# Nanobody mutations against a YdhG-like domain-containing protein

The target is a YdhG-like domain-containing protein from Alphaproteobacteria.

Target sequence: MSNESPFAILSGLLRPYAPQMTVKADTGETYLLEEERSEPKPQMFGKAQIGKRYTSLHLMGVYCRPELLDGMSDALRKRMQGKSCFNFTKAEQIPRAELERLIRRCYESL

Starting nanobody, numbered sequentially along the chain: QVQLVESGGGLVRTGGSLRLSCAASGSIFRRGTFKWYRQAPGLQREWIATILNERVIMYASSVEGRFTGSRENEETVYLYLNNLEPEDTAVYYCEVRIFGSTESYWGQGTQVTVSS

Predicted complex (target, then binder):
Amino acid sequence: MSNESPFAILSGLLRPYAPQMTVKADTGETYLLEEERSEPKPQMFGKAQIGKRYTSLHLMGVYCRPELLDGMSDALRKRMQGKSCFNFTKAEQIPRAELERLIRRCYESL
Amino acid sequence: QVQLVESGGGLVRTGGSLRLSCAASGSIFRRGTFKWYRQAPGLQREWIATILNERVIMYASSVEGRFTGSRENEETVYLYLNNLEPEDTAVYYCEVRIFGSTESYWGQGTQVTVSS
């Protein structure tokens, strides 16, 4: 069992993409990456955020291309809210390898 | 009018291989996402592969390692079926989701039969 917080895990999954992105927020409660494309305007790539009830991962790529969720595990499906948000309360709920692959595919679909 | 045409199905022995193709004619399919499904008699249609672009190709666990998808161009994708087993017997369907839309188009299907 990892001692990492859900926020540390989720933001850690996003951090490798920072060199290719604009880091719009990097606080203890929010980590937000924005695409550097300016046409028509910059779009969020992904955000990890601590909320009142849960810690969330938001991926704009999934919103834009829902087919990126094809084959999604039941474990991840249970965490999904809306079209692009995944909510967690405990580190053990986070399917790290699956989310890593999903984030990579979001990046490669740009 | 837009059309999707699957082809390449047939009868093969266990352990054999086939190449399926899906050709989508029409400019509406530019940048579309191709998906492969199959449906065996008496079963629900099963997703097996998504071909978003040349780099993002995803597979159902049931076929990963045996089936390979590829994108030839904006209008044509292939699905290579290797090490076929009788359980792979099904009608295989191509679906194309229109870029920027929730609209999809389906082909008529192509039969794959794997004999023991």
């Amino acid at each position: 069992m990892s001692n990492e917080s859900p926020f540390a895990i989720l933001s850690g999954l996003l951090r490798p993409y920072a060199p290719q992105m604009t880091v719009k927020a990097d606080t203890g409660e929010t980590y937000l990456l924005e695409e550097e494309r300016s046409e028509p305007k910059p779009q969020m790539f992904g955000k990890a955020q601590i909320g009142k009830r849960y810690t969330s991962l938001h991926l704009m790529g999934v919103y834009c291309r829902p087919e990126l969720l094809d084959g999604m595990s039941d474990a991840l499906r249970k965490r999904m809210q809306g079209k692009s948000c995944f909510n967690f309360t405990k580190a053990e709920q986070i399917p790290r390898a699956e989310l890593e692959r999903l984030i990579r595919r979001c990046y490669e679909s740009l | 009018q837009v059309q999707l045409v699957e082809s390449g199905g047939g009868l093969v022995r266990t352990g054999g291989s086939l190449r399926l193709s899906c050709a989508a004619s029409g400019s509406i399919f530019r940048r579309g996402t191709f998906k492969w499904y199959r449906q065996a008699p008496g079963l629900q249609r099963e997703w097996i592969a998504t071909i978003l672009n040349e780099r993002v190709i995803m597979y159902a666990s049931s076929v990963e390692g045996r089936f390979t998808g590829s994108r030839e161009n904006e209008e044509t994708v292939y699905l290579y079926l290797n090490n076929l087993e009788p359980e792979d017997t099904a009608v295989y369907y191509c679906e194309v989701r229109i870029f920027g839309s929730t609209e999809s188009y389906w082909g008529q299907g192509t039969q794959v039969t794997v004999s023991s």

All structures and binding effects described here come from computation, not from experiment.

## 1. V56L/I57R

In the starting binder, which is the first reference, V56 in CDR2 lies against target R105 and E108, while I57 only grazes R105. V56L/I57R is predicted to weaken binding. The leucine additionally reaches target L68 and S109, but the arginine finds no lasting partner. Binder L52 loses target L68, and binder M58 loses target D70. The leucine may crowd its neighbours, although either mutation could be responsible.

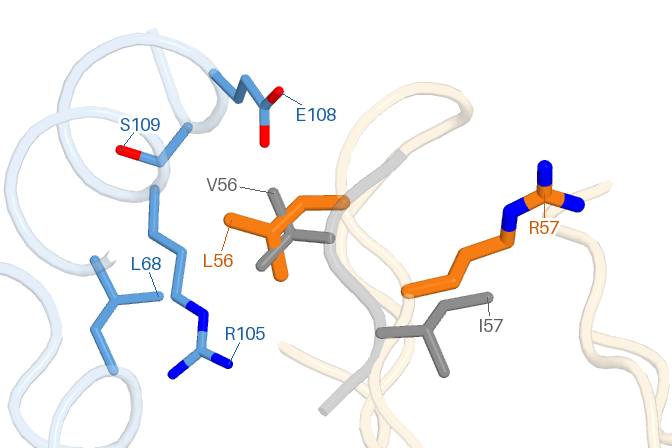
V56L/I57R near target L68, R105, E108 and S109, with old side chains in gray, new ones in orange and target residues in blue. These views use one predicted model apiece and draw its polar contacts as dashes; some don't hold up in repeat predictions, and the text doesn't count them.

## 2. M58F

Binder M58, also in CDR2, rests on target L68, D70 and R105. Phenylalanine here is predicted to strengthen binding, and the mutant becomes the reference. The ring touches the same residues, so the gain probably reflects a broad, rigid side chain fitting this patch better than flexible methionine.

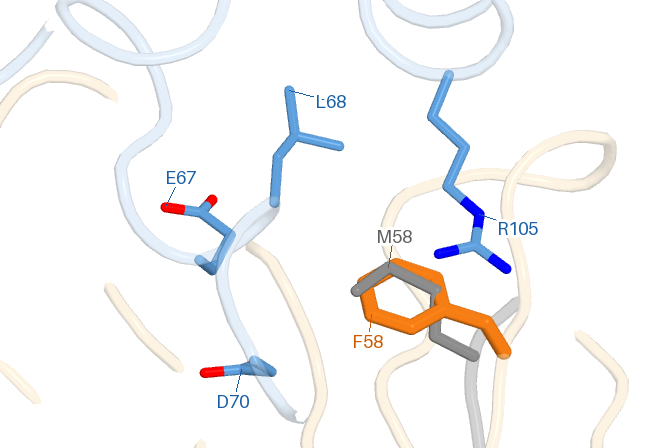
M58F beside target E67, L68, D70 and R105.

## 3. T50I

The binder's T50, in CDR2, hydrogen-bonds to target D70. Predicted binding is much weaker with isoleucine. The nanobody adopts a different pose, with the new side chain against target P66. Isoleucine has no hydroxyl to offer the aspartate, which suggests that this bond helps to orient the binder.

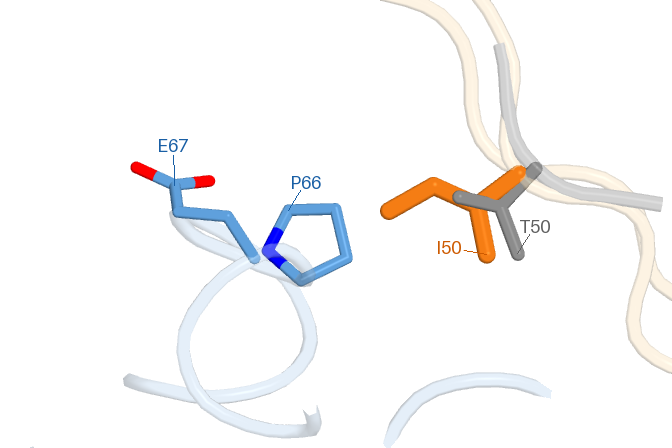
T50I with target P66 and E67, the old binder overlaid on the new pose.

## 4. N53L

In CDR2, binder N53 forms a hydrogen bond with the backbone of target E108. Replacing it with leucine is expected to weaken binding. Leucine touches target S109, which binder L52 no longer does, and binder K35 gains packing against target D70. These contacts apparently fail to compensate for the lost hydrogen bond.

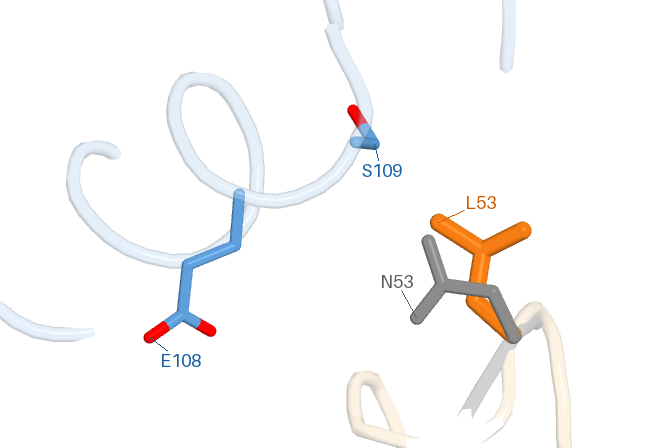
N53L next to target E108 and S109.

## 5. T50A/F58Y

This mutant changes both binder T50, which bonds to target D70, and binder F58, which covers target L68, D70 and R105. The pair is predicted to weaken binding sharply. No reliable pose emerges, so new contacts cannot be assigned. Removing a bonding hydroxyl and adding another to the ring could each contribute.

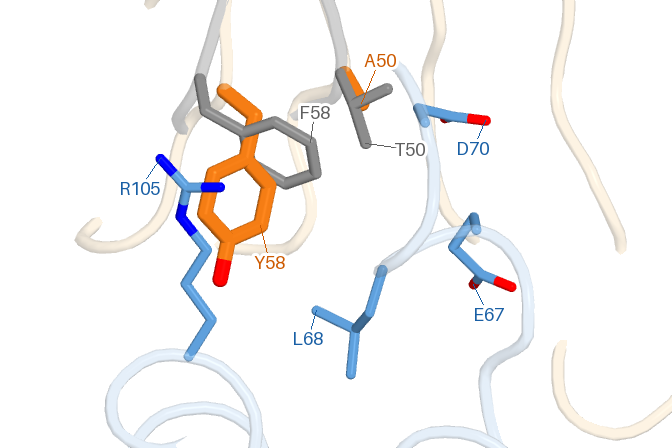
T50A/F58Y overlaid on the reference pose, with target E67, L68, D70 and R105.

## 6. F58L

Leucine replaces the binder's F58 ring over target L68, D70 and R105. Modelled binding weakens. Leucine keeps those partners, while binder K35 gains target E67 and binder L52 loses target S109. Hydrophobicity alone seems insufficient, as a smaller, branched side chain probably covers the patch less fully.

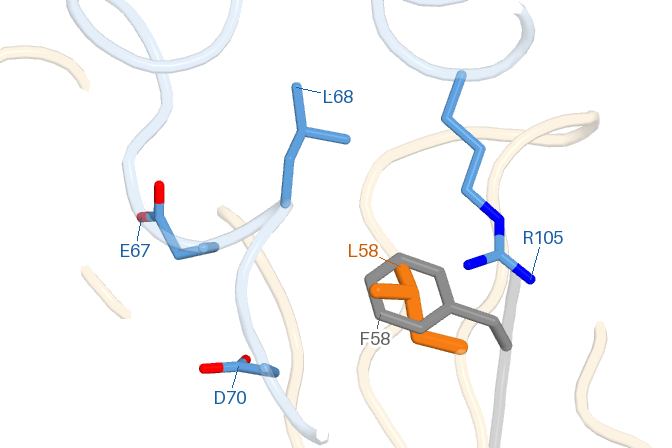
F58L among target E67, L68, D70 and R105.

## 7. L52Q/V56D

Binder L52, in CDR2, touches target R65, L68 and S109, and binder V56 touches target R105 and E108. A large loss of predicted binding follows from L52Q/V56D, and the binder's placement becomes uncertain. Both mutations make nonpolar contacts polar, and the aspartate might also repel target E108, but their effects cannot be separated.

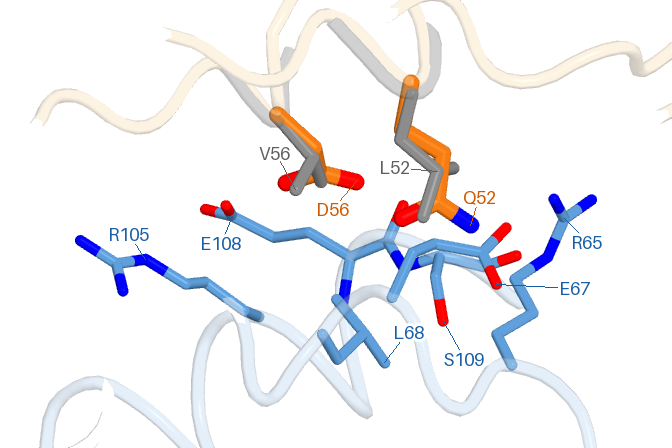
L52Q/V56D superimposed on the reference pose, with target R65, L68, R105, E108 and S109.

## 8. L52W

Here binder L52 alone changes, placing tryptophan where leucine meets target R65, L68 and S109. The mutation is predicted to weaken binding greatly. Tryptophan retains R65 and S109 but loses L68. Target E67 gains a contact with binder K35 and loses its hydrogen bond to binder T33. The bulky ring probably disturbs the adjacent polar network.

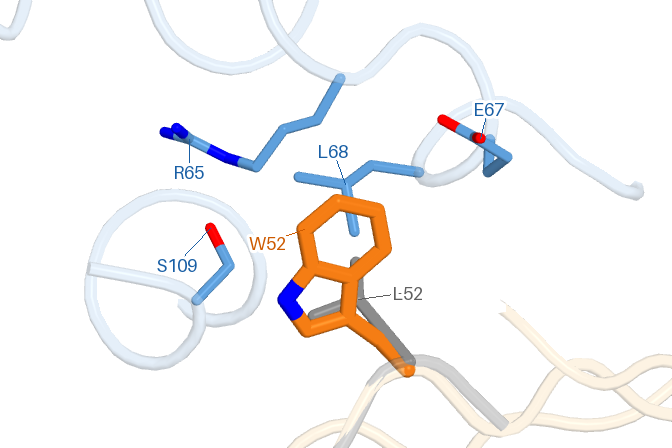
L52W with target R65, E67, L68 and S109.

## 9. F58Y/F99D

Two binder rings are mutated: F58, over target L68, D70 and R105, and F99 in CDR3, against target R65. Computed binding is far weaker, with no dependable pose. Aspartate could in principle pair with the arginine, but it gives up the ring's packing surface. F58Y, shared with mutant 5, is also a possible cause.

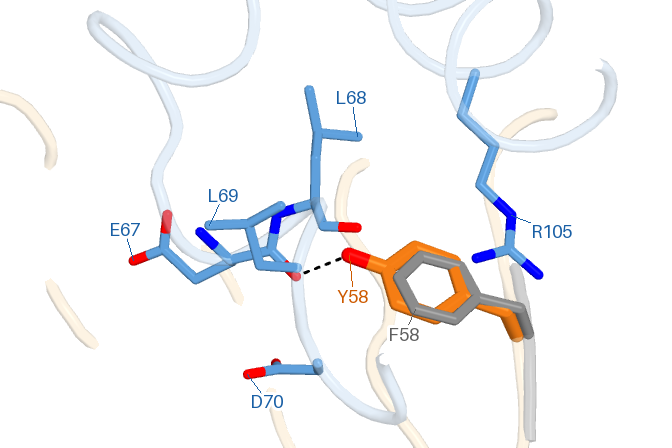
The F58Y mutation with target E67, L68, L69, D70 and R105.

## 10. L52V

Valine shortens binder L52, which contacts target R65, L68 and S109. This mutation is predicted to strengthen binding and joins M58F in the reference. Valine touches only target R65, so the contacts do not explain the gain. Given the tryptophan result, a compact side chain may let the surrounding interface settle more easily.

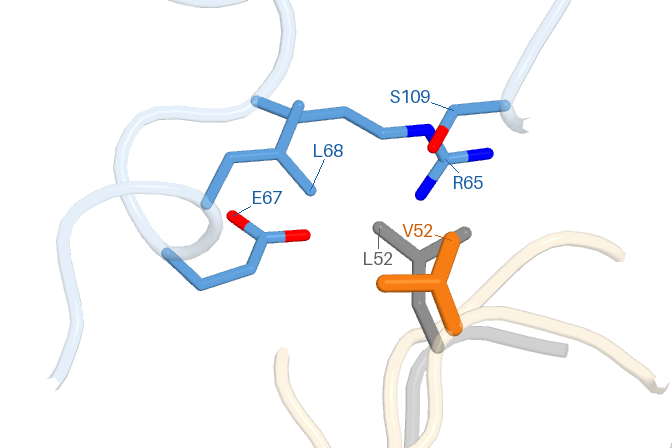
L52V beside target R65, E67, L68 and S109.

## 11. T33Y

Binder T33, in CDR1, hydrogen-bonds to target R65 and E67 and also presses against E67. Tyrosine at this position is expected to weaken binding severely. The mutant cannot be placed with confidence. Although tyrosine has a hydroxyl, its ring probably holds that group too far out to make the same bonds.

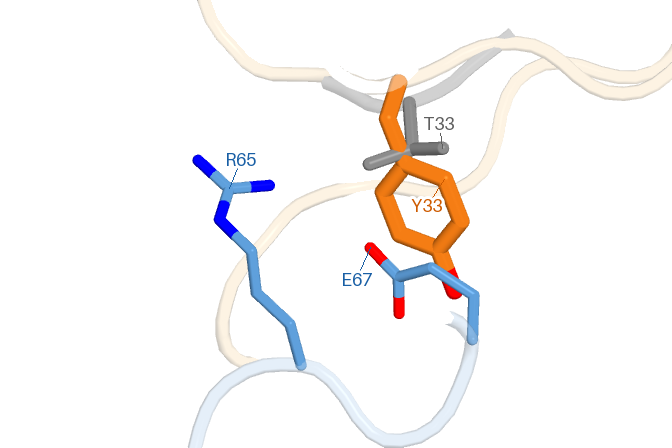
T33Y overlaid on the reference pose, with target R65 and E67.

## 12. F58Q/R97Y

In CDR3, binder R97 lies along target P66 and E67 and forms a salt bridge with the latter; binder F58 covers target L68, D70 and R105. Together, F58Q/R97Y greatly weakens predicted binding and leaves no trustworthy pose. Loss of the charge pair, the aromatic packing or both could account for this.

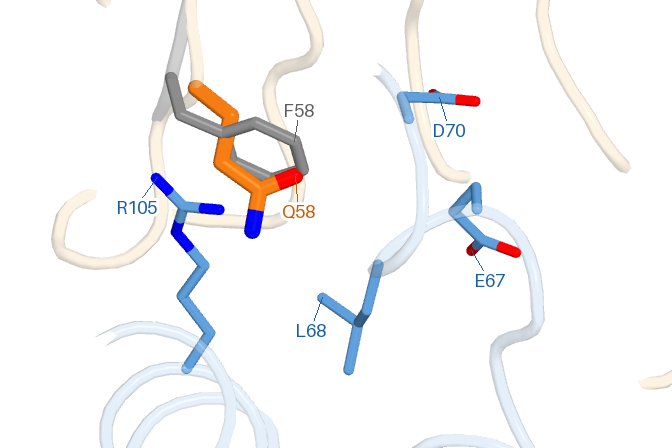
The F58Q mutation superimposed on the reference pose, with target E67, L68, D70 and R105.

## 13. N53L

N53L recurs, now alongside V52, with binder N53 still bonded to the backbone of target E108. Once more it is predicted to weaken binding. Leucine again touches target S109, and the backbone of binder R31 loses a hydrogen bond to target R65. Agreement across both backgrounds supports a role for the asparagine's amide.

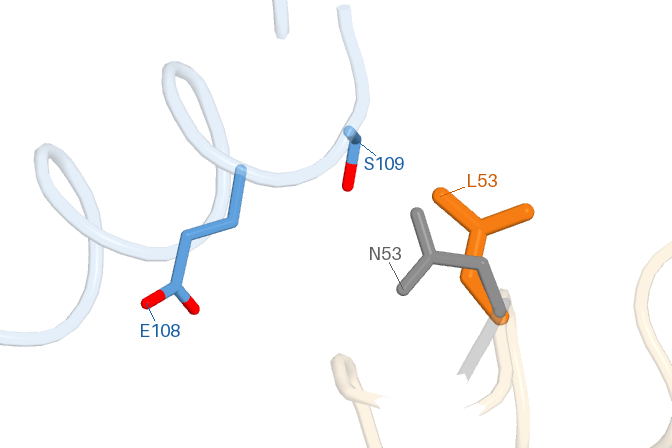
N53L with target E108 and S109.

## 14. F58Y

On its own, F58Y adds just a hydroxyl to the binder ring that covers target L68, D70 and R105. Predicted binding falls steeply. Tyrosine keeps L68 and R105 and bonds to the backbone of target E67. Binder R55 and G100 gain bonds to the target backbone at E108 and C64, respectively. However, binder T50 loses its bond to target D70, and framework W47 leaves target D70 and G71. Accommodating the hydroxyl seems to cost the binder its hold on this loop.

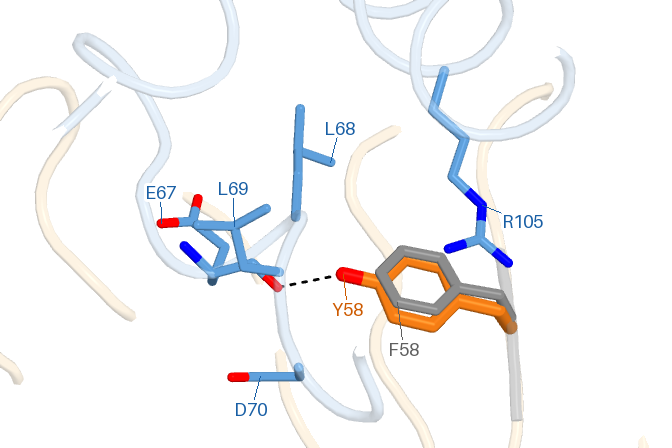
F58Y among target E67, L68, L69, D70 and R105.

## 15. F58D

Aspartate puts a negative charge where binder F58 meets target L68, D70 and R105. The mutant is predicted to bind far more weakly. A salt bridge forms with target R105, and the pose shifts. Binder V52 gains target S109 and binder G100 bonds to target C64, but binder W47 and T50 again lose their contacts with the target's D70–G71 loop. Lost ring packing and repulsion from D70 plausibly outweigh the new bridge.

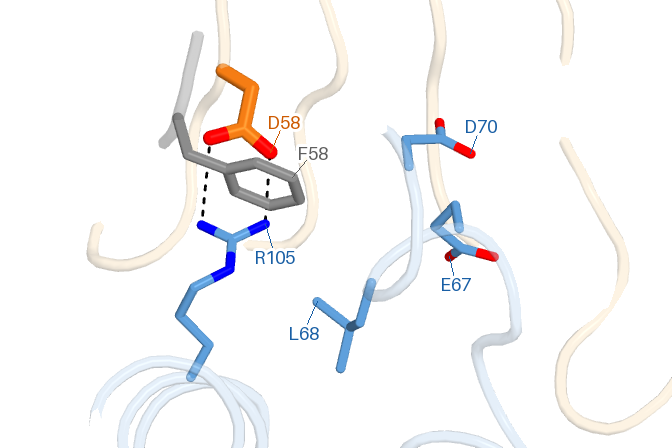
F58D near target E67, L68, D70 and R105.

## 16. F29S/G32N

Neither F29 nor G32, both in the binder's CDR1, contacts the target consistently. F29S/G32N strengthens predicted binding, and both mutations are carried into the reference. The new residues also lack stable target contacts, so the interface offers no direct explanation. A change in loop shape is possible, but neither mutation can be credited alone.

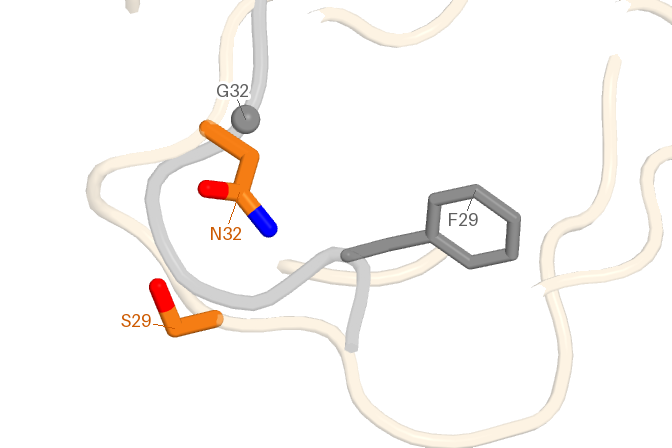
F29S/G32N, with no target residue near enough to be drawn.

## 17. T50N

In the current reference, binder T50 touches target E67 and hydrogen-bonds to target D70. Asparagine leaves predicted binding essentially unchanged, and threonine is retained. The amide keeps the D70 bond and adds one to the E67 backbone. Meanwhile, binder T33 loses its bond to target R65, and binder R31 approaches the like-charged target R37. The contrast with isoleucine suggests that bonding to D70 is what matters here.

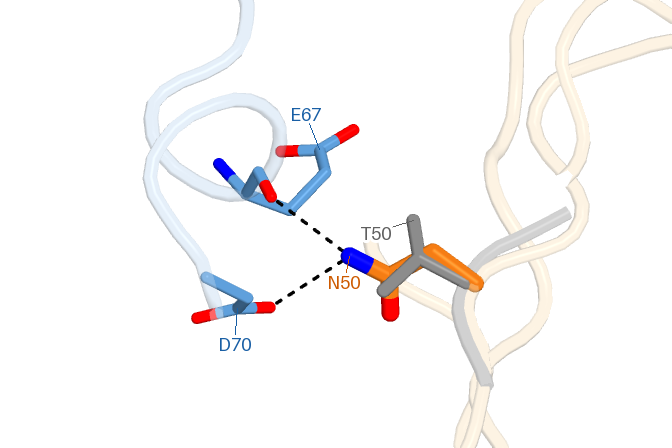
T50N beside target E67 and D70.

## 18. F58K

Lysine brings a positive charge to the site where binder F58 lies on target L68, D70 and R105. This is predicted to weaken binding substantially. The lysine bonds to the backbone of L68 and D70, but it sits against the positively charged R105. Repulsion and the missing ring are the likely costs.

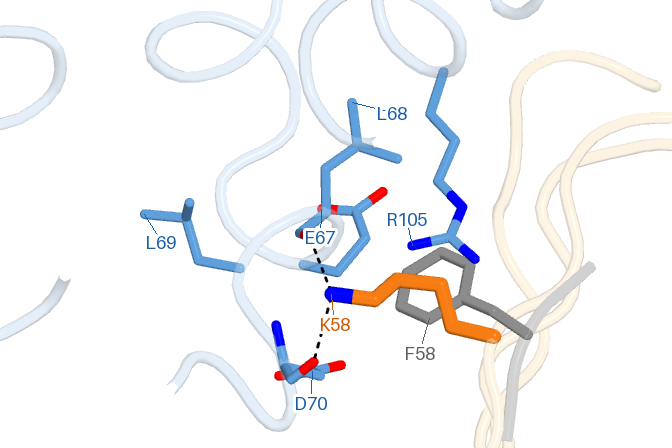
F58K with target E67, L68, L69, D70 and R105.

## 19. V56A

Alanine trims binder V56, which rests on target R105 and E108. Modelled binding stays about the same, and the reference keeps valine. Alanine touches target E108 and S109, and binder V52 also gains S109. Binder T50 loses packing with target E67, as does binder F58 with target D70. These changes may roughly cancel.

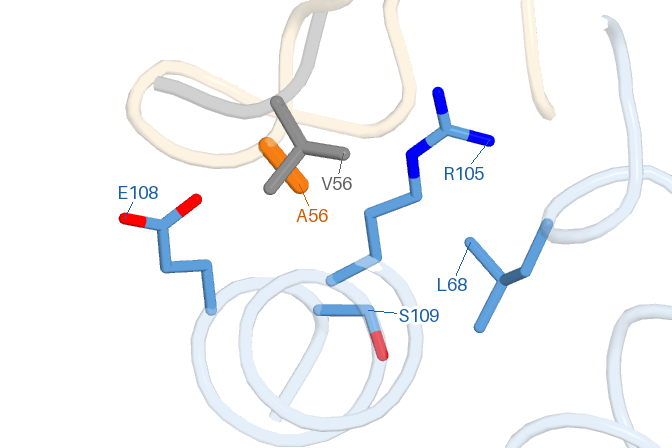
V56A near target L68, R105, E108 and S109.

## Final design and target preferences

The best design carries F29S/G32N/L52V/M58F. It is predicted to bind much more strongly than the starting nanobody, and its interface is modelled with confidence.

Final sequence: QVQLVESGGGLVRTGGSLRLSCAASGSISRRNTFKWYRQAPGLQREWIATIVNERVIFYASSVEGRFTGSRENEETVYLYLNNLEPEDTAVYYCEVRIFGSTESYWGQGTQVTVSS

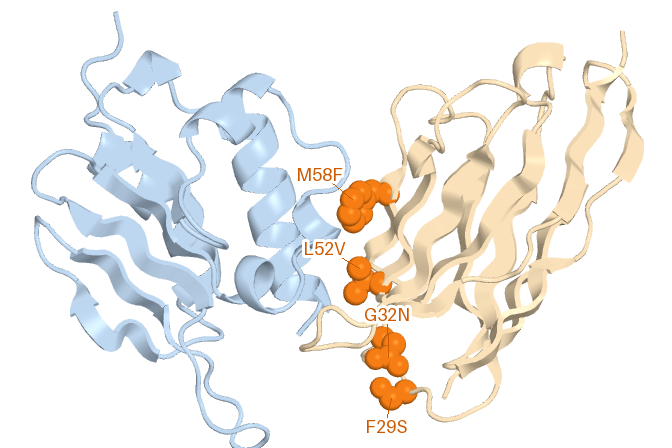
The final complex, with the target in pale blue, the binder in pale orange and side chains that differ from the start as orange spheres.

The predictions favor a binder that satisfies the target's acidic residues. Binder K35 and R97 form salt bridges with target D70 and E67, respectively, while the small, polar T33 bonds to target R65 and E67. Binder position 50 suits a short hydrogen-bond donor to target D70, either threonine or asparagine, and position 53 suits an asparagine that reaches the target's E108 backbone.

Around these bonds, the models favor closely fitted nonpolar side chains. Phenylalanine is the best residue tried at binder position 58, over target L68, D70 and R105. Compact valine is preferred at 52, and valine or alanine serves at 56. Binder W47 covers target D70 and G71, and binder F99 covers target C64 and R65, although neither is tested alone. The F29S/G32N pair helps without stable target contact.

The predictions disfavor large rings at binder positions 33 and 52, nonpolar replacements at 50 and 53, and a hydroxyl or either charge at 58. In these models, new hydrogen bonds or salt bridges do not make up for losing hold of the target's D70–G71 loop.